# Side-chain replacements in a minibinder for a DUF718 domain protein

The target is a DUF718 domain protein from Pezizomycotina.

Target sequence: MAPVRRIAQIVHLKPSAVEAYKECHANVWPEVLQQIKECNIRDYSIFFDNERTLFATFKYVGDDYEADMEKMRANPRVREWWAMTDGMQESPIPGAVSSAEGSGWWKVLDEVFYTD

Starting binder sequence: NKSDAGLTPEEMKENAAHFKMVFPLYKLLRKIHEQAKSKKSKELAEKVSQALMKLSKAAPKEFPANKAEFMKALKAYQGYHAKYGHHHNQ

Here is the predicted structure of the unmutated complex.
Amino acid sequence: MAPVRRIAQIVHLKPSAVEAYKECHANVWPEVLQQIKECNIRDYSIFFDNERTLFATFKYVGDDYEADMEKMRANPRVREWWAMTDGMQESPIPGAVSSAEGSGWWKVLDEVFYTD
Amino acid sequence: NKSDAGLTPEEMKENAAHFKMVFPLYKLLRKIHEQAKSKKSKELAEKVSQALMKLSKAAPKEFPANKAEFMKALKAYQGYHAKYGHHHNQ
Repeated sequence: MAPVRRIAQIVHLKPSAVEAYKECHANVWPEVLQQIKECNIRDYSIFFDNERTLFATFKYVGDDYEADMEKMRANPRVREWWAMTDGMQESPIPGAVSSAEGSGWWKVLDEVFYTD
Repeated sequence: NKSDAGLTPEEMKENAAHFKMVFPLYKLLRKIHEQAKSKKSKELAEKVSQALMKLSKAAPKEFPANKAEFMKALKAYQGYHAKYGHHHNQ
């Protein structure tokens, strides 16, 4: 059994997009949800501090993280979803392009404490 | 993709209205991709996808032009689908 990886990430949400962001996440497309599951992502949560910061956490339970992320980036329905949500967000990574391309969009955080 | 920093209250309202408009258009796009079975209809559906993705990331000053591009791509798909779509579903 491969070890479970815990990932935490942040991105900023445009104040003008808060209402739309919440609305679209009330009705996430089935195709996106299925790809998340097929790419071995579990317990995916997005939190908002009601100011500007979105915090996402999830567990990765697969064997090859990079291969699964490549499958996700190749999915046309996921790319469409990300184009919509990227437009609502501002990446804290200097030079970021998009969720689908470049060196990253959500900034990965260090885990400083964990207990089961 | 432009920050909300420095926007006037009116520009903020324009951005908010824009984001609320975009989500339902993606629902239409999903139906288009479900319908598109032939090579040509898939090519036209992909052009609709690209135009919508560009519109969804647009700055407020780009909204009119990018919306026009989206409508043009959508009309091209709809025109083709109305003429040939039933033929390919056999």

All structures here are predicted, and every binding outcome is inferred from them rather than measured.

## p.Phe19Tyr

With p.Phe19Tyr, in its first helix, the binder is predicted to bind much more tightly than the starting design. Phenylalanine rests against target Ser16, Ala17, Gly87 and Met88. Tyrosine keeps all but the Gly87 contact and adds a hydrogen bond to target Lys14. The gain probably comes from a hydroxyl that reaches a polar partner while the ring stays packed. This variant becomes the current lead.

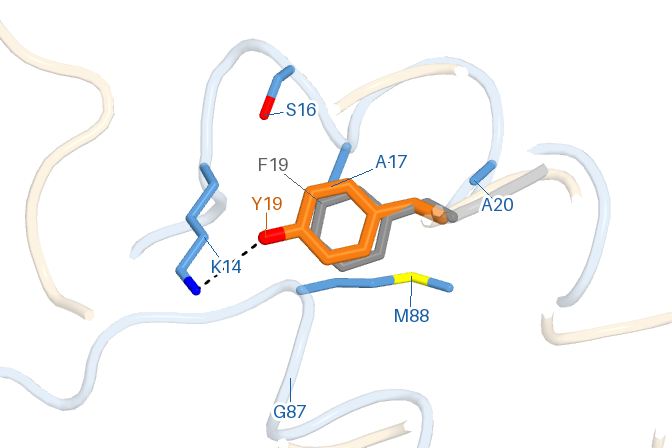
The p.Phe19Tyr site, with the old side chain in gray, the new one in orange, and target Lys14, Ser16, Ala17, Gly87 and Met88 in blue. Each close-up shows one of several predicted models, with close polar atoms joined by dashes; the discussion ignores those that don't recur across predictions.

## p.Tyr26Phe

Predicted affinity falls with p.Tyr26Phe, further along the first helix. Both rings touch target Trp29 and Met84, but phenylalanine exchanges target Glu80 for Ala83. The binder also shifts, and its Asp4 loses hydrogen bonding to target Ser16. The hydroxyl may help seat the ring on this partly polar surface.

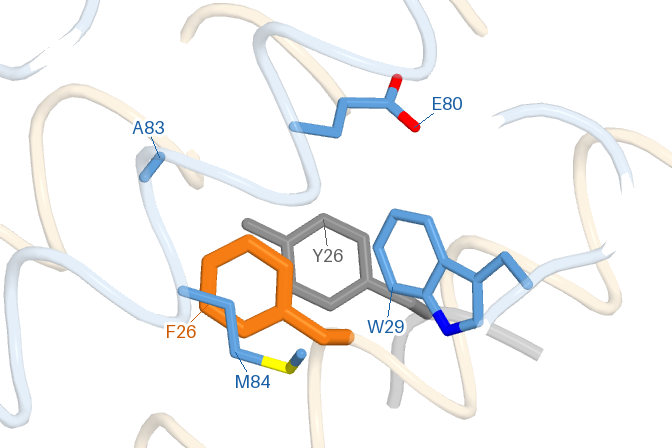
The p.Tyr26Phe replacement beside target Trp29, Glu80, Ala83 and Met84.

## p.Asp4His

The calculation disfavors p.Asp4His. Aspartate, in the binder's N-terminal loop, lies against target Lys14 and Pro15 and hydrogen-bonds to the side chain and backbone of target Ser16. Histidine finds no lasting partner, the binder moves, and its Met12 leaves target Pro15 and Ser16. A carboxylate, being a good hydrogen-bond acceptor, appears to tether this loop.

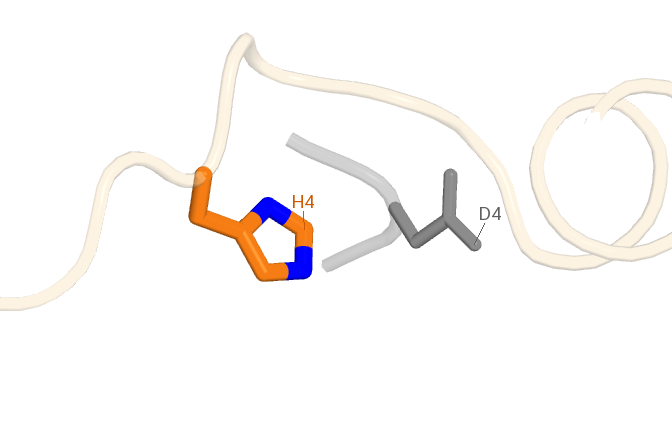
The p.Asp4His site, with the old binder laid onto the new pose and no target residue near enough to draw.

## p.Lys57Met

The replacement p.Lys57Met, in the second helix, leaves predicted affinity about the same. Lysine touches target Ala83, and methionine reaches Asp86 as well. Neither the positive charge nor the added contact seems to matter much, and the current lead keeps lysine.

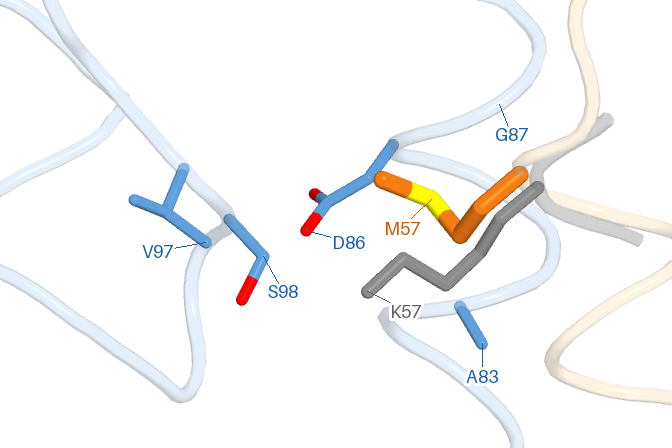
The p.Lys57Met replacement near target Ala83, Asp86 and Gly87.

## p.Met12Gln

The p.Met12Gln variant is predicted to bind more weakly. Methionine, early in the first helix, lies across target Pro15 and Ser16, whereas glutamine only grazes Ser16. The two side chains are similar in length, so the likely difference is that a polar amide is a poorer partner for the nonpolar proline ring.

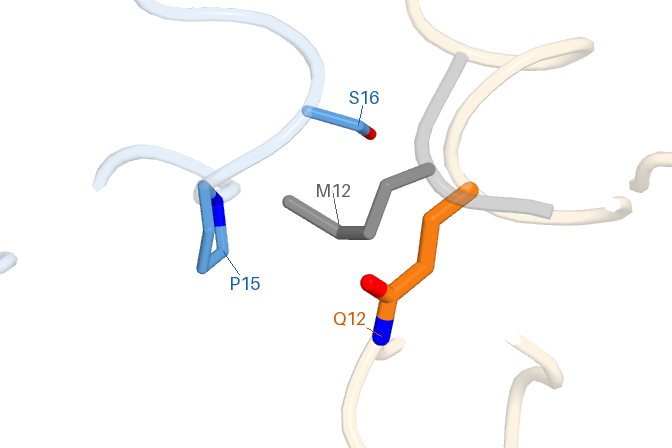
The p.Met12Gln replacement with target Pro15 and Ser16.

## p.Leu29Ser

Predicted affinity falls sharply with p.Leu29Ser. The contacts do not explain this, since either residue only brushes target Glu80, and binder Glu46 even gains a salt bridge to target Arg77. One possibility is that serine, small and less inclined to form helices, weakens the binder's first helix.

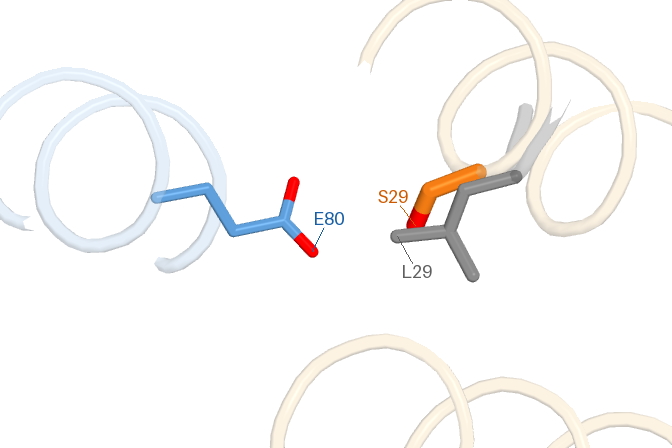
The p.Leu29Ser replacement beside target Glu80.

## p.Tyr19Gln

A binder carrying p.Tyr19Gln is predicted to bind more weakly than the current lead. Glutamine retains the contact with target Met88 but gives up Ser16, Ala17 and the hydrogen bond to Lys14. The pose changes, and binder Asp4 loses its hydrogen bonds to target Ser16. A flexible polar group apparently cannot stand in for a hydroxyl held on a broad, rigid ring.

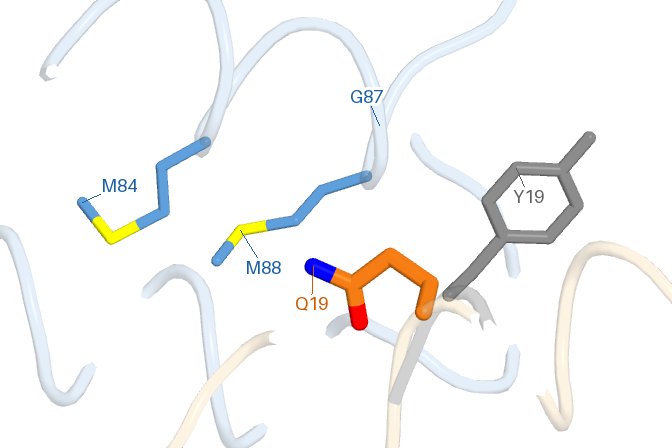
The p.Tyr19Gln site with target Met84, Gly87 and Met88, the old binder superimposed on the new pose.

## p.Asp4Glu + p.Phe23Val

Together, p.Asp4Glu + p.Phe23Val are favored by the calculation. Glutamate preserves the loop's charge and its hydrogen bonds to target Ser16, while its backbone bonds to target Glu90. In the first helix, phenylalanine at position 23 contacts target Cys24, Asn27, Trp29, Trp81 and Met84; the smaller valine sits against target Ala20, Glu23 and Cys24.

Binder Ala16 now meets target Ser16, and binder Tyr19 gains a hydrogen bond to the backbone of target Gly87. The helix may be settling more snugly, but neither replacement can be credited alone. Both are carried forward in the current lead.

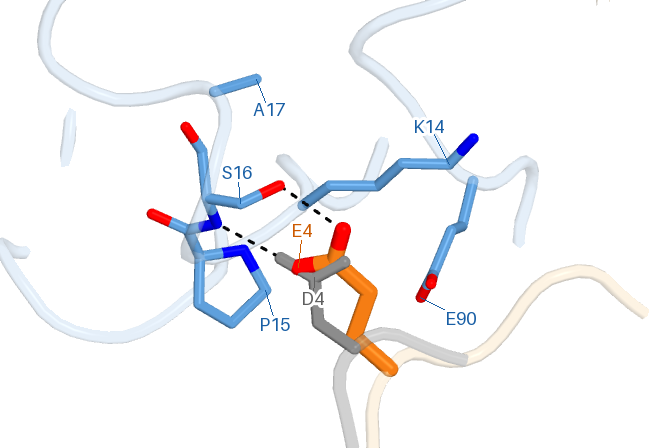
The p.Asp4Glu replacement among target Lys14, Pro15, Ser16, Ala17 and Glu90.

## p.Tyr19Lys + p.Lys27Gln

The calculation strongly disfavors p.Tyr19Lys + p.Lys27Gln. Lysine at binder position 19 still touches target Ala17, Gly87 and Met88, but it loses tyrosine's hydrogen bonds and brings a positive charge close to target Lys14. Binder position 27, in the same helix, goes from no stable contact to skimming target Asn27 and Trp29. Repulsion and lost bonding at position 19 are plausible causes, though the replacements are not separated.

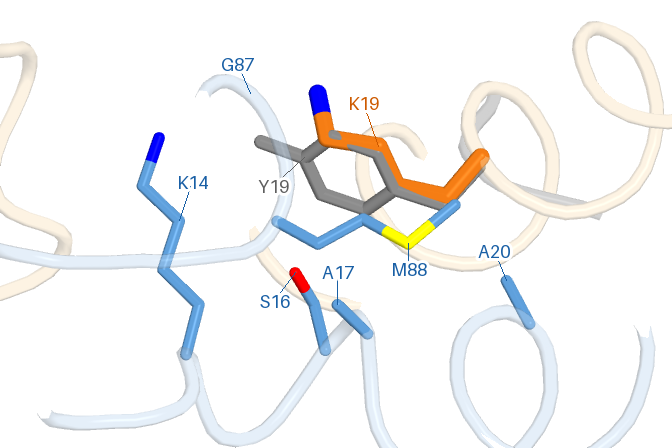
The p.Tyr19Lys replacement with target Lys14, Ala17, Gly87 and Met88.

## p.Tyr26Met

With p.Tyr26Met, predicted affinity falls. In the current lead, Tyr26 fits against target Trp29, Glu80 and Met84 and hydrogen-bonds to the backbone of Glu80 and Met84. Methionine keeps touching those last residues but loses the bonds and the tryptophan contact, suggesting that hydrophobic bulk alone is insufficient here.

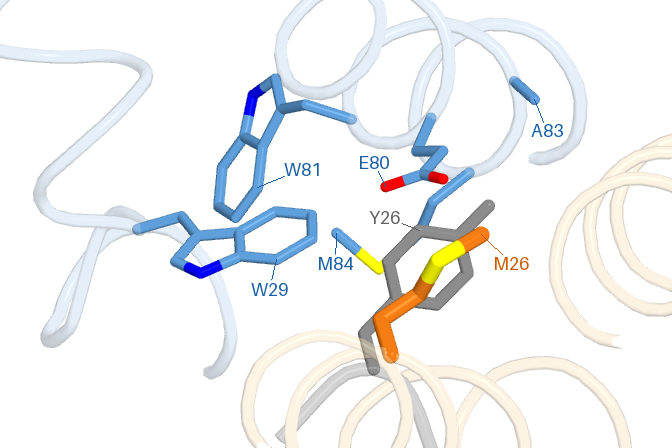
The p.Tyr26Met replacement among target Trp29, Glu80, Trp81 and Met84.

## p.Tyr26Met + p.Arg30Asp

The variant p.Tyr26Met + p.Arg30Asp is predicted to bind much more weakly. Methionine again lacks tyrosine's bonds to target Glu80 and Met84. Arginine, a helical turn away, lies along target Trp29 and Pro30 and forms a salt bridge with Glu31. Aspartate pairs with target Arg77 instead, but loses Pro30 and sets a negative charge near Glu31. Because p.Tyr26Met alone costs less, aspartate probably adds a penalty through repulsion and reduced packing.

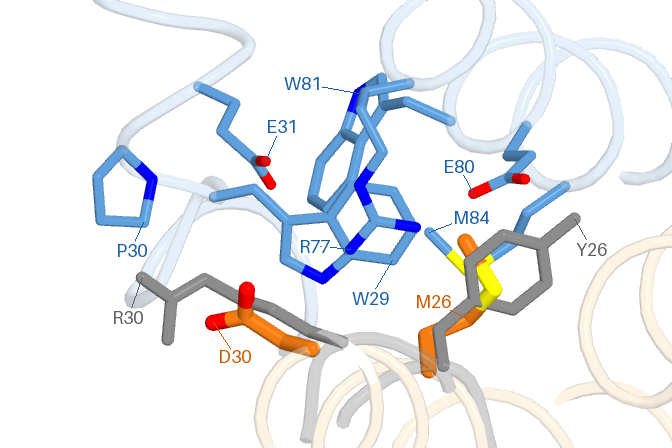
The p.Tyr26Met + p.Arg30Asp sites with target Trp29, Pro30, Glu31, Arg77, Glu80 and Met84.

## p.Lys2Gln + p.Ala16Ser

The calculation is essentially indifferent to p.Lys2Gln + p.Ala16Ser. At position 2 of the binder's loop, either residue makes only glancing contact with target Lys14 and Glu90. At position 16 of its first helix, serine touches target Ser16 more lightly than alanine does. Both positions appear peripheral, and neither replacement is kept.

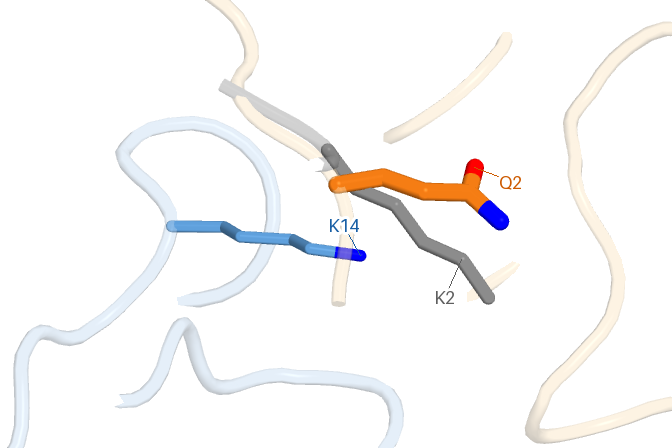
The p.Lys2Gln replacement near target Lys14.

## p.Val23Ile

Predicted affinity holds about steady with p.Val23Ile. Isoleucine meets the same target residues as valine: Ala20, Glu23 and Cys24. Elsewhere, binder Ser3 gains a hydrogen bond to target Glu90, while binder Tyr19 and Tyr26 lose some bonding to the target backbone. The site seems to accept the extra carbon without benefit, and valine stays.

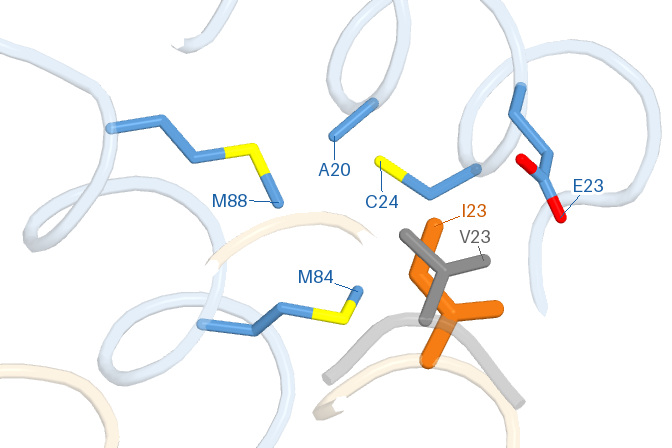
The p.Val23Ile replacement beside target Ala20, Glu23, Cys24, Met84 and Met88.

## p.Tyr26Val + p.Met53Leu

The pair p.Tyr26Val + p.Met53Leu is heavily disfavored by the calculation. No reliable bound arrangement emerges, so the new contacts are unknown. In the current lead, Met53 in the second helix covers target Glu80 and Ala83, adjoining the patch held by binder Tyr26. Valine lacks tyrosine's reach and hydroxyl, which may undermine that patch, but leucine could also contribute.

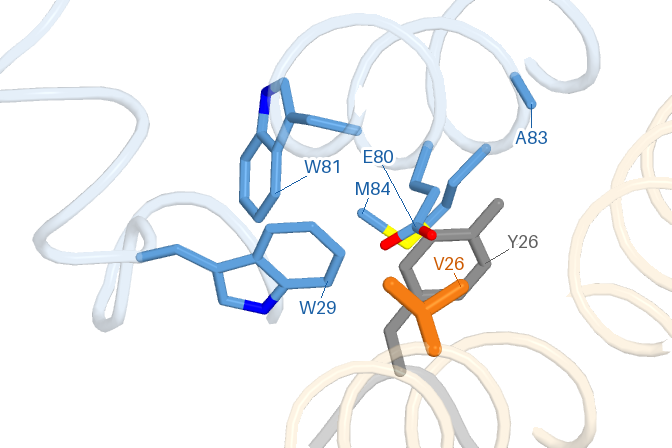
The p.Tyr26Val site with target Trp29, Glu80, Trp81, Ala83 and Met84.

## p.Val22Ile + p.Arg30Val

Predicted affinity falls steeply with p.Val22Ile + p.Arg30Val, and the binder cannot be placed on the target with confidence. In the current lead, Val22 touches target Met84, and Arg30 spans target Trp29, Pro30 and Glu31. Isoleucine might crowd its site, while valine may be too short to cover the tryptophan and proline. Either of these first-helix replacements, or both, could be responsible.

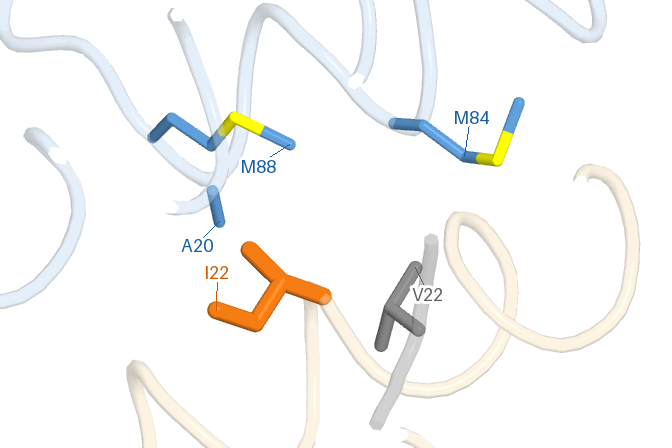
The p.Val22Ile site with target Ala20, Met84 and Met88.

## p.Arg30Tyr

The p.Arg30Tyr variant is predicted to bind about as tightly as the current lead, which keeps arginine. Tyrosine gives up the salt bridge to target Glu31 but still lies against Trp29 and Pro30. The positive charge therefore seems dispensable when another large side chain covers those rings.

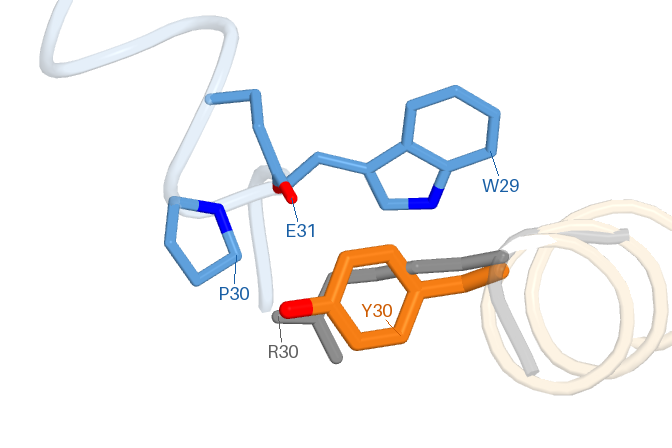
The p.Arg30Tyr replacement beside target Trp29, Pro30 and Glu31.

## p.Ala16Gln

Little changes in predicted affinity with p.Ala16Gln. Alanine rests on target Ser16, whereas glutamine makes only faint contact with target Ser16 and Glu19. As with serine at this position, the result suggests a tolerant edge of the interface. The replacement is not adopted.

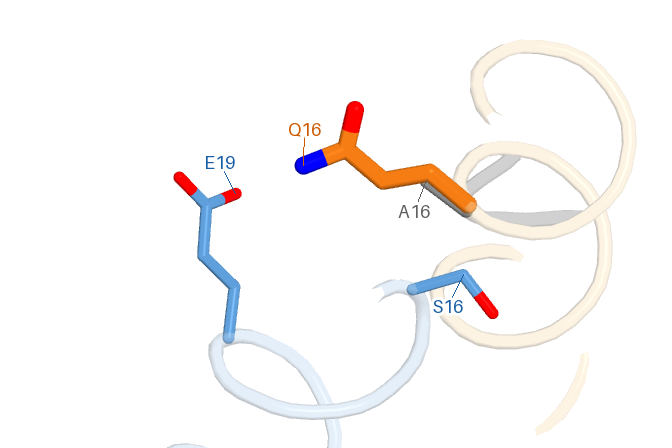
The p.Ala16Gln replacement near target Ser16 and Glu19.

## The final design: p.Asp4Glu + p.Phe19Tyr + p.Phe23Val

The best design overall carries p.Asp4Glu + p.Phe19Tyr + p.Phe23Val. It is predicted to bind much more tightly than the starting design, and its interface is modelled with confidence.

Final binder sequence: NKSEAGLTPEEMKENAAHYKMVVPLYKLLRKIHEQAKSKKSKELAEKVSQALMKLSKAAPKEFPANKAEFMKALKAYQGYHAKYGHHHNQ

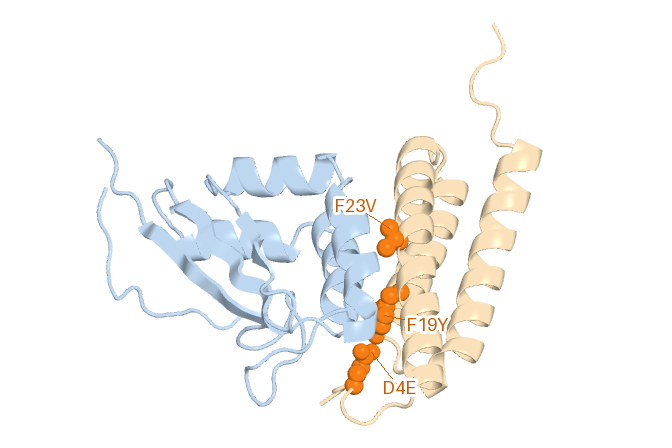
The whole final complex, with the target in pale blue, the binder in pale orange and the side chains that differ from the start as orange spheres.

## What this target wants from a binder

The predictions favor a helix presenting tyrosines at binder positions 19 and 26, each combining ring packing with hydrogen bonding. The first joins target Lys14 to the surface around Gly87 and Met88, and the second lies against target Trp29, Glu80 and Met84. Phenylalanine is less favored at both, as are glutamine at 19 and methionine at 26.

Around target Pro15 and Ser16, the calculation prefers an acidic residue at binder position 4 and nonpolar methionine at 12. Binder position 30 suits a large side chain, arginine or tyrosine, that covers target Trp29 and Pro30. Valine and isoleucine serve about equally at binder position 23, though both are seen only alongside Glu4. Leucine is strongly preferred to serine at binder position 29, for reasons the contacts leave open. Binder positions 2, 16 and 57 tolerate the replacements tried.

The predictions argue against removing either tyrosine's ring or hydroxyl, or making binder positions 12 and 29 polar. With less certainty, because the evidence comes from paired replacements, they also argue against short branched residues at binder positions 26 and 30, a positive charge beside target Lys14, and a negative charge beside target Glu31.